# Fitting a helical minibinder to DNA-deoxyinosine glycosylase

The site on this Flavobacteriaceae DNA-deoxyinosine glycosylase is a patchwork of helices and loops, with hydrophobic side chains scattered among charged ones, many of them acidic. A binder has to pay for displacing water from any charges it covers. Ours has 66 residues and two helices, and initially the model cannot place it reliably on the target. Every structure and binding outcome here comes from a prediction model, not from experiment.

Target sequence: MKTAFLPFIDSESEIIILGTFPSEKSLDRMEYYGNKQNQFWKLIYDVYETEYESVYSERLLFLKENKVALWDIFQSCERKGSLDSNIMHPEANDFEKLFANYPNLIKIVFSSKNAYNYYKKYVGNNFGKEILIMPSTSGLYASMNYNDKLEIWKKIK

Starting binder: GRRRRYRREIKELRQQLRFQTGEARVYARELRRSPDPDLYYRLQEVQAEIARLVEQIDEVERELRR

Modelled complex:
């Protein structure tokens, strides 16, 4: 049984970015998108036209400045490795409570199509928020080049 | 002056934030080796402190820009 992170969020957050569940590397480092092959951090810095920062604690400050929250769809699950296709017995986070507690959230951004599909299946309610589905930031998703990913990710602003 | 005092405070808070993110990493690794309710509680406290530090730094940075 593996347990996801607590949300990175506060009362000023306007956008929440959801993945399915943290990778093994992310859990090992206690960092969202902690696999160095994952393009998320490079992409999000490029979206906000800000110089990339290699120190994780500084990257949290960057997200706060831009009113961006992070979480995952599943609170717990059983999974071998880091592939979404290996997820078994998932337990979703309580998004009704999340959106009740954080009323400034106006957009739900899914960091992959898989994340959106899991959200729709296990949660189902969008709570009146705008939905954006982004191409995966995983290093395993090589079929779309970086610049094309970036142009789509820019739509979260 | 006021700006130098704020910059010094931000520097100290950033050091505390970096320390806490490191502590979270240590506790998480220990929990993966051996489940421990007290250590899990400490990890949750560290994560809450990270959130508080992020808020404090943002607030002081706003004051510096004023």
């Amino acid at each position: 049984m593996k347990t996801a992170f607590l949300p990175f969020i506060d009362s000023e957050s306007e956008i929440i970015i959801l993945g399915t569940f943290p990778s093994e590397k992310s859990l090992d480092r206690m960092e969202y998108y902690g696999n160095k092959q994952n393009q998320f951090w490079k992409l999000i810095y490029d979206v906000y036209e800000t110089e990339y920062e290699s120190v994780y604690s500084e990257r949290l400050l960057f997200l706060k400045e831009n009113k961006v929250a992070l979480w995952d769809i599943f609170q717990s699950c059983e999974r071998k490795g880091s592939l979404d296709s290996n997820i078994m017995h998932p337990e979703a986070n309580d998004f009704e409570k999340l959106f009740a507690n954080y009323p400034n959230l106006i957009k739900i951004v899914f960091s992959s199509k898989n994340a959106y599909n899991y959200y729709k299946k296990y949660v189902g309610n969008n709570f009146g928020k705008e939905i954006l589905i982004m191409p995966s930031t995983s290093g395993l998703y090589a079929s779309m080049n970086y610049n094309d990913k970036l142009e789509i990710w820019k739509k979260i602003k | 002056g006021r700006r130098r005092r704020y910059r010094r405070e931000i520097k100290e808070l950033r050091q505390q934030l970096r320390f806490q993110t490191g502590e979270a990493r240590v506790y998480a690794r220990e929990l993966r080796r051996s489940p421990d309710p007290d250590l899990y509680y400490r990890l949750q406290e560290v994560q809450a402190e990270i959130a508080r530090l992020v808020e404090q730094i943002d607030e002081v940075e706003r004051e510096l820009r004023r």

Each candidate edits the best binder so far, which we call the parent sequence.

## 1. Positions 24 and 47

With glycine in place of Ala24 and aspartate in place of Gln47, predicted affinity decreases. Both new residues are poorer helix formers, which may matter, but neither design docks convincingly enough for contacts to explain the result.

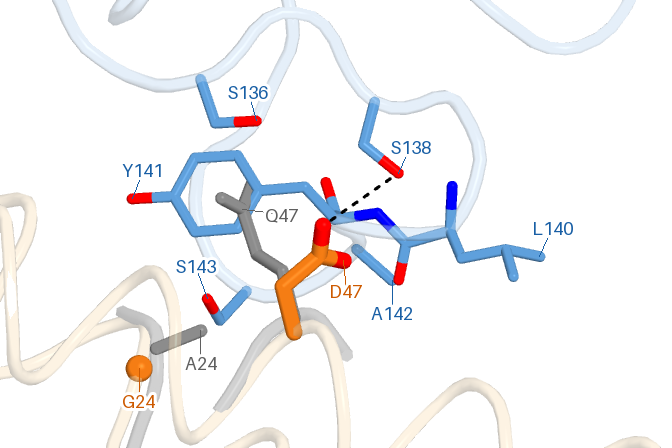
Gly24 and Asp47 near target Ser136, Leu140 and Tyr141, with the old binder laid onto the new pose; old side chains are gray, new ones orange and target residues blue. The close-ups each come from a single predicted structure, whose polar contacts are dashed; the text goes by what most predictions agree on, which may be fewer bonds.

## 2. Positions 24 and 32

Serine in place of Ala24 and phenylalanine in place of Arg32 are together expected to hurt. The first helix gains a hydroxyl and trades a charge for a ring, but with docking still uncertain, the cause is unclear.

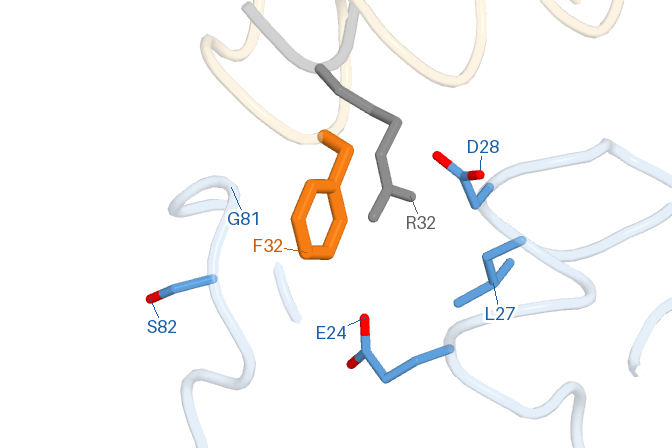
Phenylalanine in place of Arg32, with target Glu24, Leu27 and Asp28.

## 3. Positions 17 and 28

This candidate has isoleucine in place of Leu17 and leucine in place of Ala28, and predicted binding is weaker. Adding a β-branch and hydrophobic bulk to the first helix produces no dependable interface to interpret.

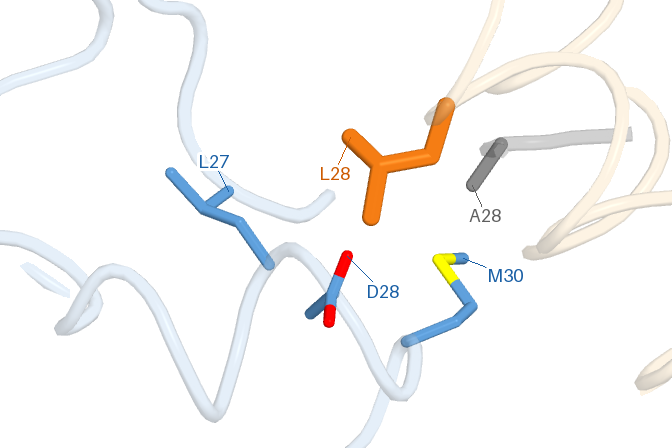
Leucine in place of Ala28, with target Leu27, Asp28 and Met30.

## 4. Positions 29 and 55

The modelled interaction gets weaker with histidine in place of Arg29 and isoleucine in place of Glu55. Each helix gives up a charge, and the binder's placement stays unresolved. The starting design remains the parent sequence.

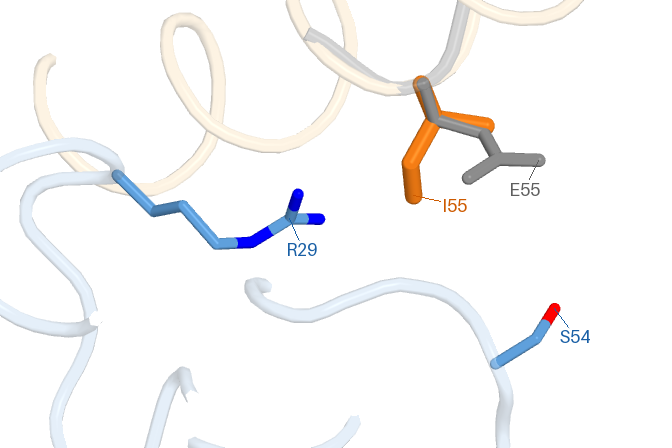
Isoleucine in place of Glu55, with target Arg29 and Ser54, the old binder laid onto the new pose.

## 5. Positions 54 and 58

With leucine in place of Val54 and asparagine in place of Asp58, predicted affinity increases. A credible complex now appears. On the second helix, Leu54 rests against target Phe8 and makes a backbone hydrogen bond to target Lys64. Asn58 hydrogen-bonds to the target's Asp10 and Lys64 and lies against its Glu12.

Leucine reaches further than valine, and an amide can donate a hydrogen bond to a carboxylate that would repel aspartate. Either could account for the gain. Both edits enter the parent sequence.

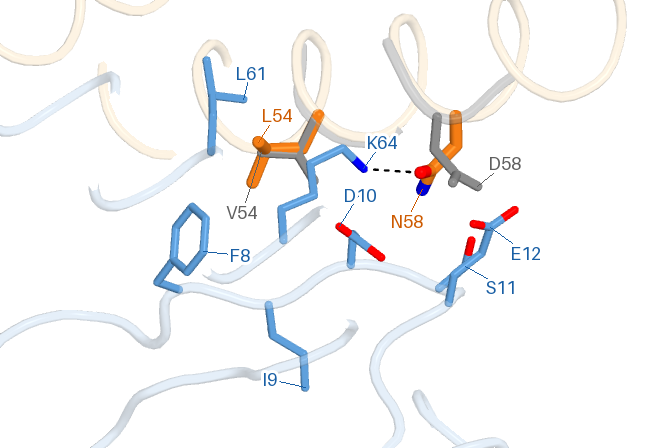
Leu54 and Asn58 with target Phe8, Asp10, Glu12 and Lys64, the old binder laid onto the new pose.

## 6. Positions 14 and 18

Given leucine in place of Arg14 and threonine in place of Arg18, predicted binding is much weaker. In the parent sequence, Arg14 forms salt bridges with target Glu58 and Glu65 and lies along target Leu61, while Arg18 touches target Val55. The shorter, neutral replacements cannot pair those charges, which may be why docking becomes unreliable.

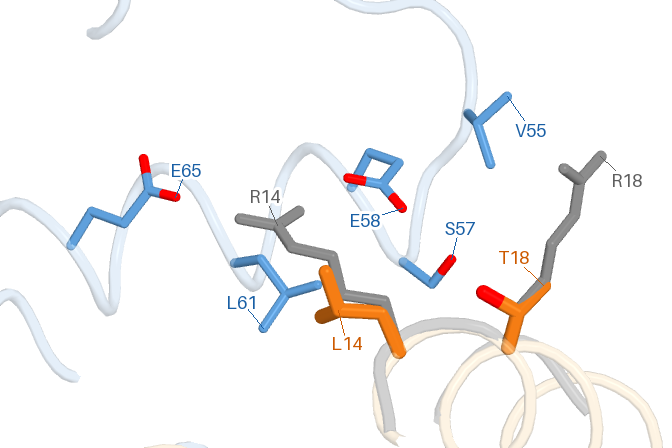
Leu14 and Thr18 with target Val55, Glu58, Leu61 and Glu65, the variant laid onto the earlier pose.

## 7. Position 55

Asparagine in place of Glu55 is expected to hurt. The glutamate sits uncomfortably close to the like charge of target Asp10, but it also hydrogen-bonds to target Ser11, including its backbone. The pose becomes uncertain with the shorter amide, suggesting that those bonds outweigh the repulsion.

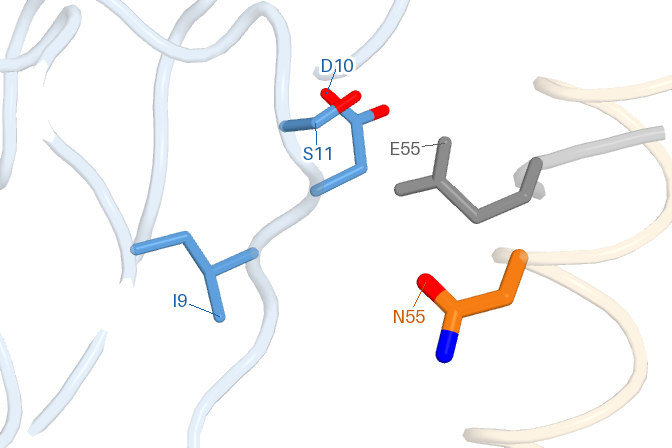
Asparagine in place of Glu55, with target Ile9, Asp10 and Ser11.

## 8. Positions 55 and 62

Predicted affinity decreases with lysine in place of Glu55 and lysine in place of Arg62. Lys55 might complement target Asp10, but it cannot accept hydrogen bonds from target Ser11. Lys62 keeps the charge but lacks the guanidinium that bridges to target Glu12. Either loss could explain the now doubtful placement.

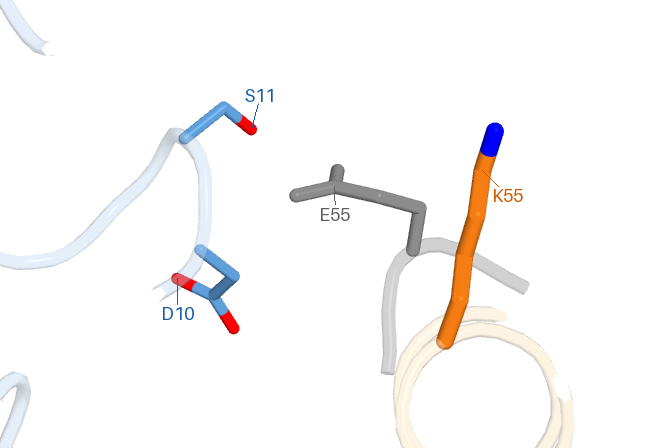
Lysine in place of Glu55, with target Asp10 and Ser11.

## 9. Position 62

With methionine in place of Arg62, the modelled interaction gets far weaker. Methionine is long and flexible but cannot form arginine's salt bridge to target Glu12. This edit alone unsettles the complex, so that pairing probably helps anchor the second helix.

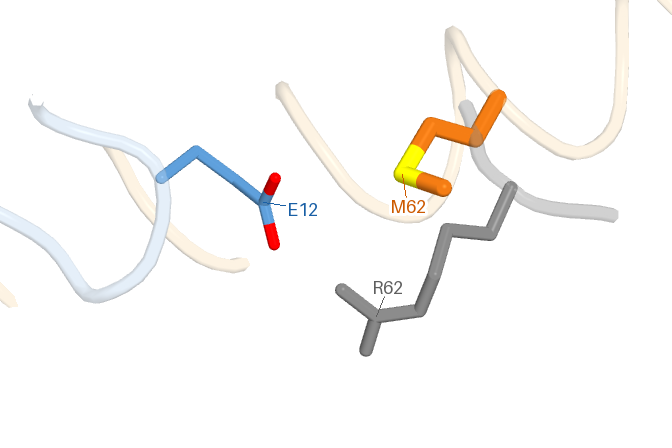
Methionine in place of Arg62, with target Glu12.

## 10. Position 54

Glutamate in place of Leu54 makes predicted binding much weaker. The leucine covers target Phe8, whereas a carboxylate there would shed water against a nonpolar ring, close to target Asp10. That cost plausibly explains why no clear binding mode survives.

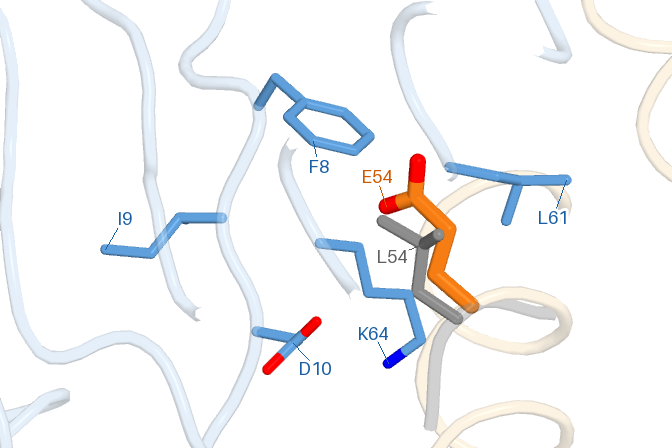
Glutamate in place of Leu54, with target Phe8, Asp10 and Lys64, the variant laid onto the earlier pose.

## 11. Positions 54 and 55

Aspartate in place of Leu54 and lysine in place of Glu55 are expected to hurt badly. The binder gives up both the leucine against target Phe8 and the carboxylate at target Ser11, and its orientation becomes uncertain. This agrees with the earlier edits here, though the blame cannot be divided.

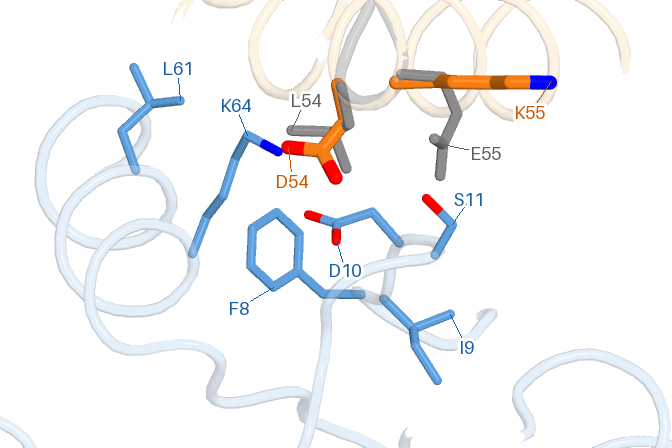
Asp54 and Lys55 with target Phe8, Asp10 and Ser11, the variant laid onto the earlier pose.

## 12. Positions 14 and 58

With glutamate in place of Arg14 and glutamate in place of Asn58, predicted affinity decreases sharply. In the parent's pose, the binder's Glu14 would face target Glu58 and Glu65, and its Glu58 would face target Asp10 and Glu12. Repulsion replacing salt bridges and hydrogen bonds is a likely reason the model cannot seat this candidate.

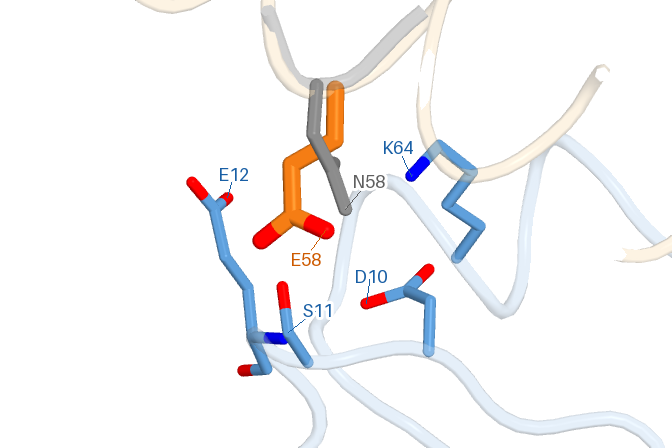
Glutamate in place of Asn58, with target Asp10, Glu12 and Lys64, the variant laid onto the earlier pose.

## 13. Position 55

The modelled interaction gets weaker with aspartate in place of Glu55. The charge is unchanged and the side chain is one methylene shorter, yet docking is no longer secure. Taken with asparagine and lysine, this suggests that target Ser11 needs a hydrogen-bond acceptor with glutamate's reach.

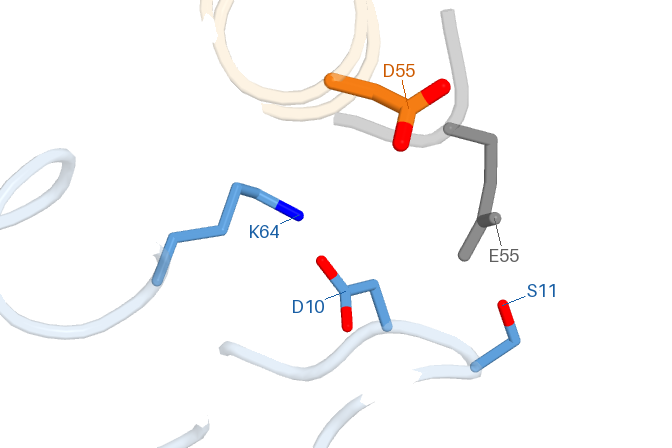
Aspartate in place of Glu55, with target Asp10, Ser11 and Lys64.

## 14. Positions 17 and 24

This candidate carries lysine in place of Leu17 and valine in place of Ala24, and predicted binding is far weaker. Leu17 meets target Leu61, while Ala24 only grazes target Met30. A charge pushed into a hydrophobic contact could explain the loss of a defined pose, though valine, a poorer helix former, may contribute.

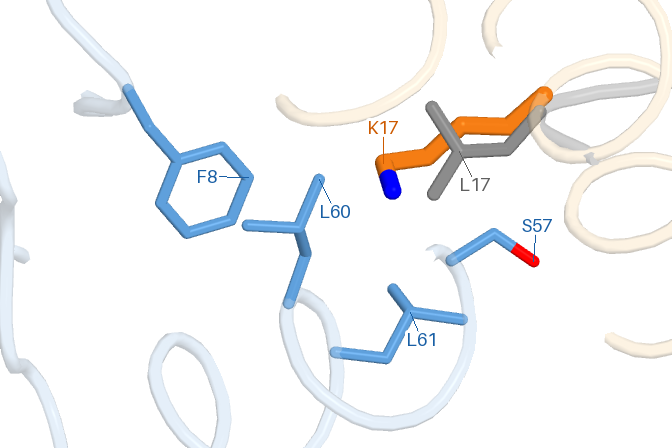
Lysine in place of Leu17, with target Phe8, Leu60 and Leu61, the variant laid onto the earlier pose.

## 15. Positions 25 and 65

Predicted affinity decreases with aspartate in place of Arg25 and lysine in place of Arg65. Arg25 hydrogen-bonds to the backbone of target Arg29 and lies against that residue and target Met30; Arg65 pairs with target Glu12. Aspartate is short, cannot donate that bond and brings negative charge near target Glu31. The candidate has no trustworthy pose, and either edit may be responsible.

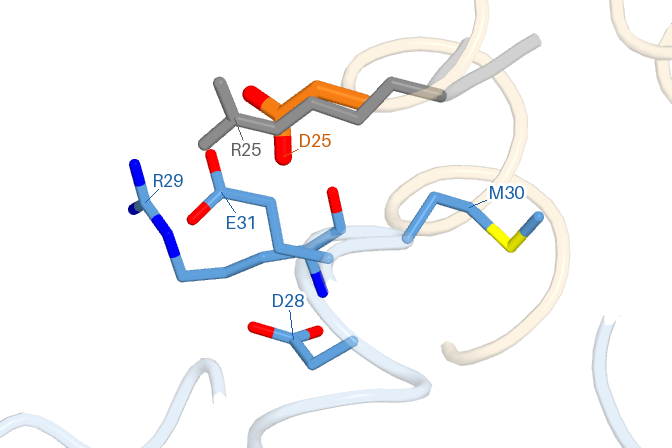
Aspartate in place of Arg25, with target Arg29, Met30 and Glu31.

## 16. Position 17

With phenylalanine in place of Leu17, predicted affinity increases greatly. Where leucine reaches only target Leu61, the ring also settles against the target's Phe8, Ser57 and Leu60, apparently filling a hydrophobic patch that was underused.

Further along the first helix, Arg25 gains contact with target Glu31 and Arg29 hydrogen-bonds to the backbone of target Asp28, while Thr21 leaves target Tyr56. Phe17 joins the parent sequence.

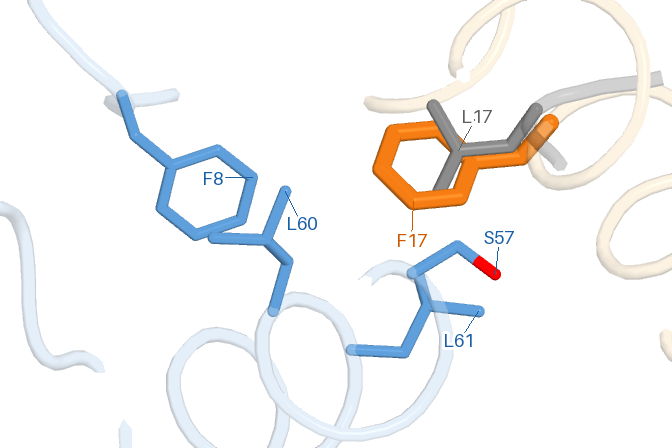
Phenylalanine in place of Leu17, with target Phe8, Ser57, Leu60 and Leu61.

## 17. Positions 21 and 25

Leucine in place of Thr21 and glutamine in place of Arg25 make the modelled interaction stronger. Threonine touches only target Ser57; leucine adds target Tyr56 and Leu60, extending the nonpolar contact one helical turn beyond Phe17. Gln25 gives up the salt bridge to target Glu31, stays against target Met30, and shifts its hydrogen bond from the backbone of target Arg29 to that of Met30.

The extra burial may drive the gain, but neither edit is tested alone. Both are carried forward.

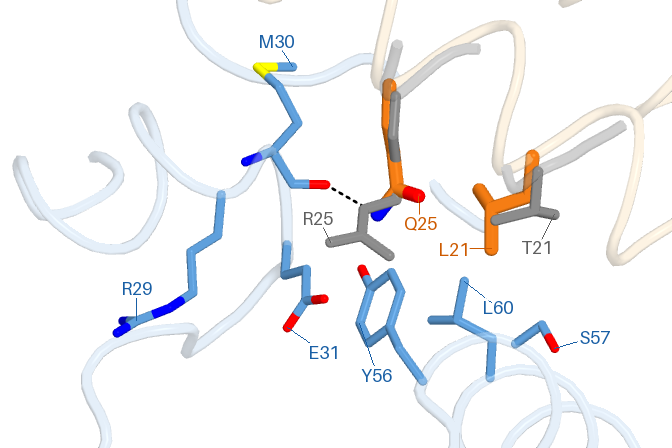
Leu21 and Gln25 with target Met30, Glu31, Tyr56, Ser57 and Leu60.

## 18. Positions 54 and 58

With tyrosine in place of Leu54 and glutamine in place of Asn58, predicted binding is much weaker. The binder still docks, and Tyr54 keeps leucine's contacts with target Phe8 and Lys64 while adding target Ile9 and Asp10. Gln58 hydrogen-bonds to target Glu12 but loses asparagine's bonds to target Asp10 and Lys64.

Glu55 also loses its close packing with target Ser11, although Arg62 gains a hydrogen bond there and Gln25 gains one to the backbone of target Arg29. The larger pair may disturb a snug fit despite these new contacts. The parent sequence stands.

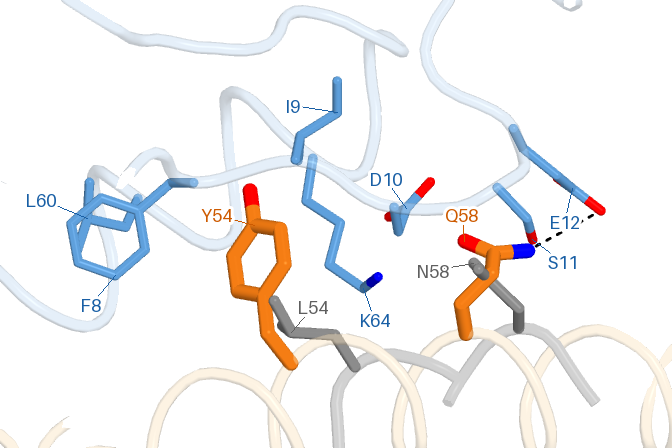
Tyr54 and Gln58 with target Phe8, Asp10, Glu12 and Lys64.

## What the predictions favor

The best design is candidate 17, carrying Phe17, Leu21, Gln25, Leu54 and Asn58. Its interface is confidently modelled, and its predicted binding is far stronger than at the start.

Final binder: GRRRRYRREIKELRQQFRFQLGEAQVYARELRRSPDPDLYYRLQEVQAEIARLLEQINEVERELRR

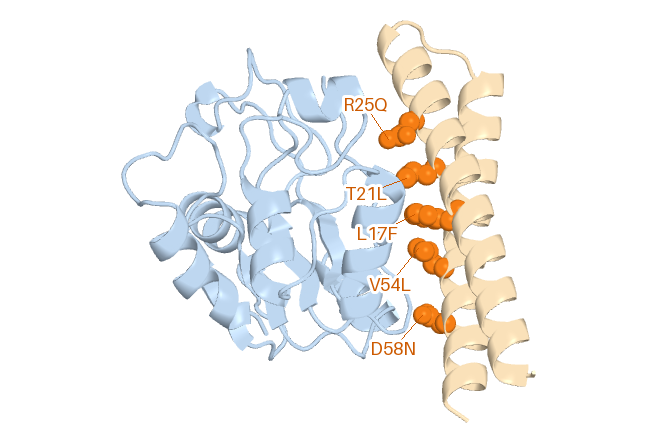
The final complex, with the target pale blue, the binder pale orange and side chains that differ from the start as orange spheres.

The predictions favor a hydrophobic center: an aromatic ring at binder position 17 and leucines at 21 and 54, together covering the target's Phe8, Tyr56, Leu60 and Leu61. Phe17 is the clearest gain from a single edit.

Around that center, they favor polar groups of the right length. Arg14 pairs with target Glu58 and Glu65, Arg62 with target Glu12, and Arg32 with target Glu24 and Asp28. Glu55 reaches target Ser11, Asn58 links target Asp10 and Lys64, and Gln25 meets the backbone of target Met30. Apart from Glu55 and Arg62, the evidence for these comes from modelled contacts and paired edits.

The models argue against charges at binder positions 17 and 54, acids at 14, 25 and 58, neutralizing Arg62, and enlarging 54 and 58 together. They also favor leaving Glu55 at full length, even with the like charge of target Asp10 beside it.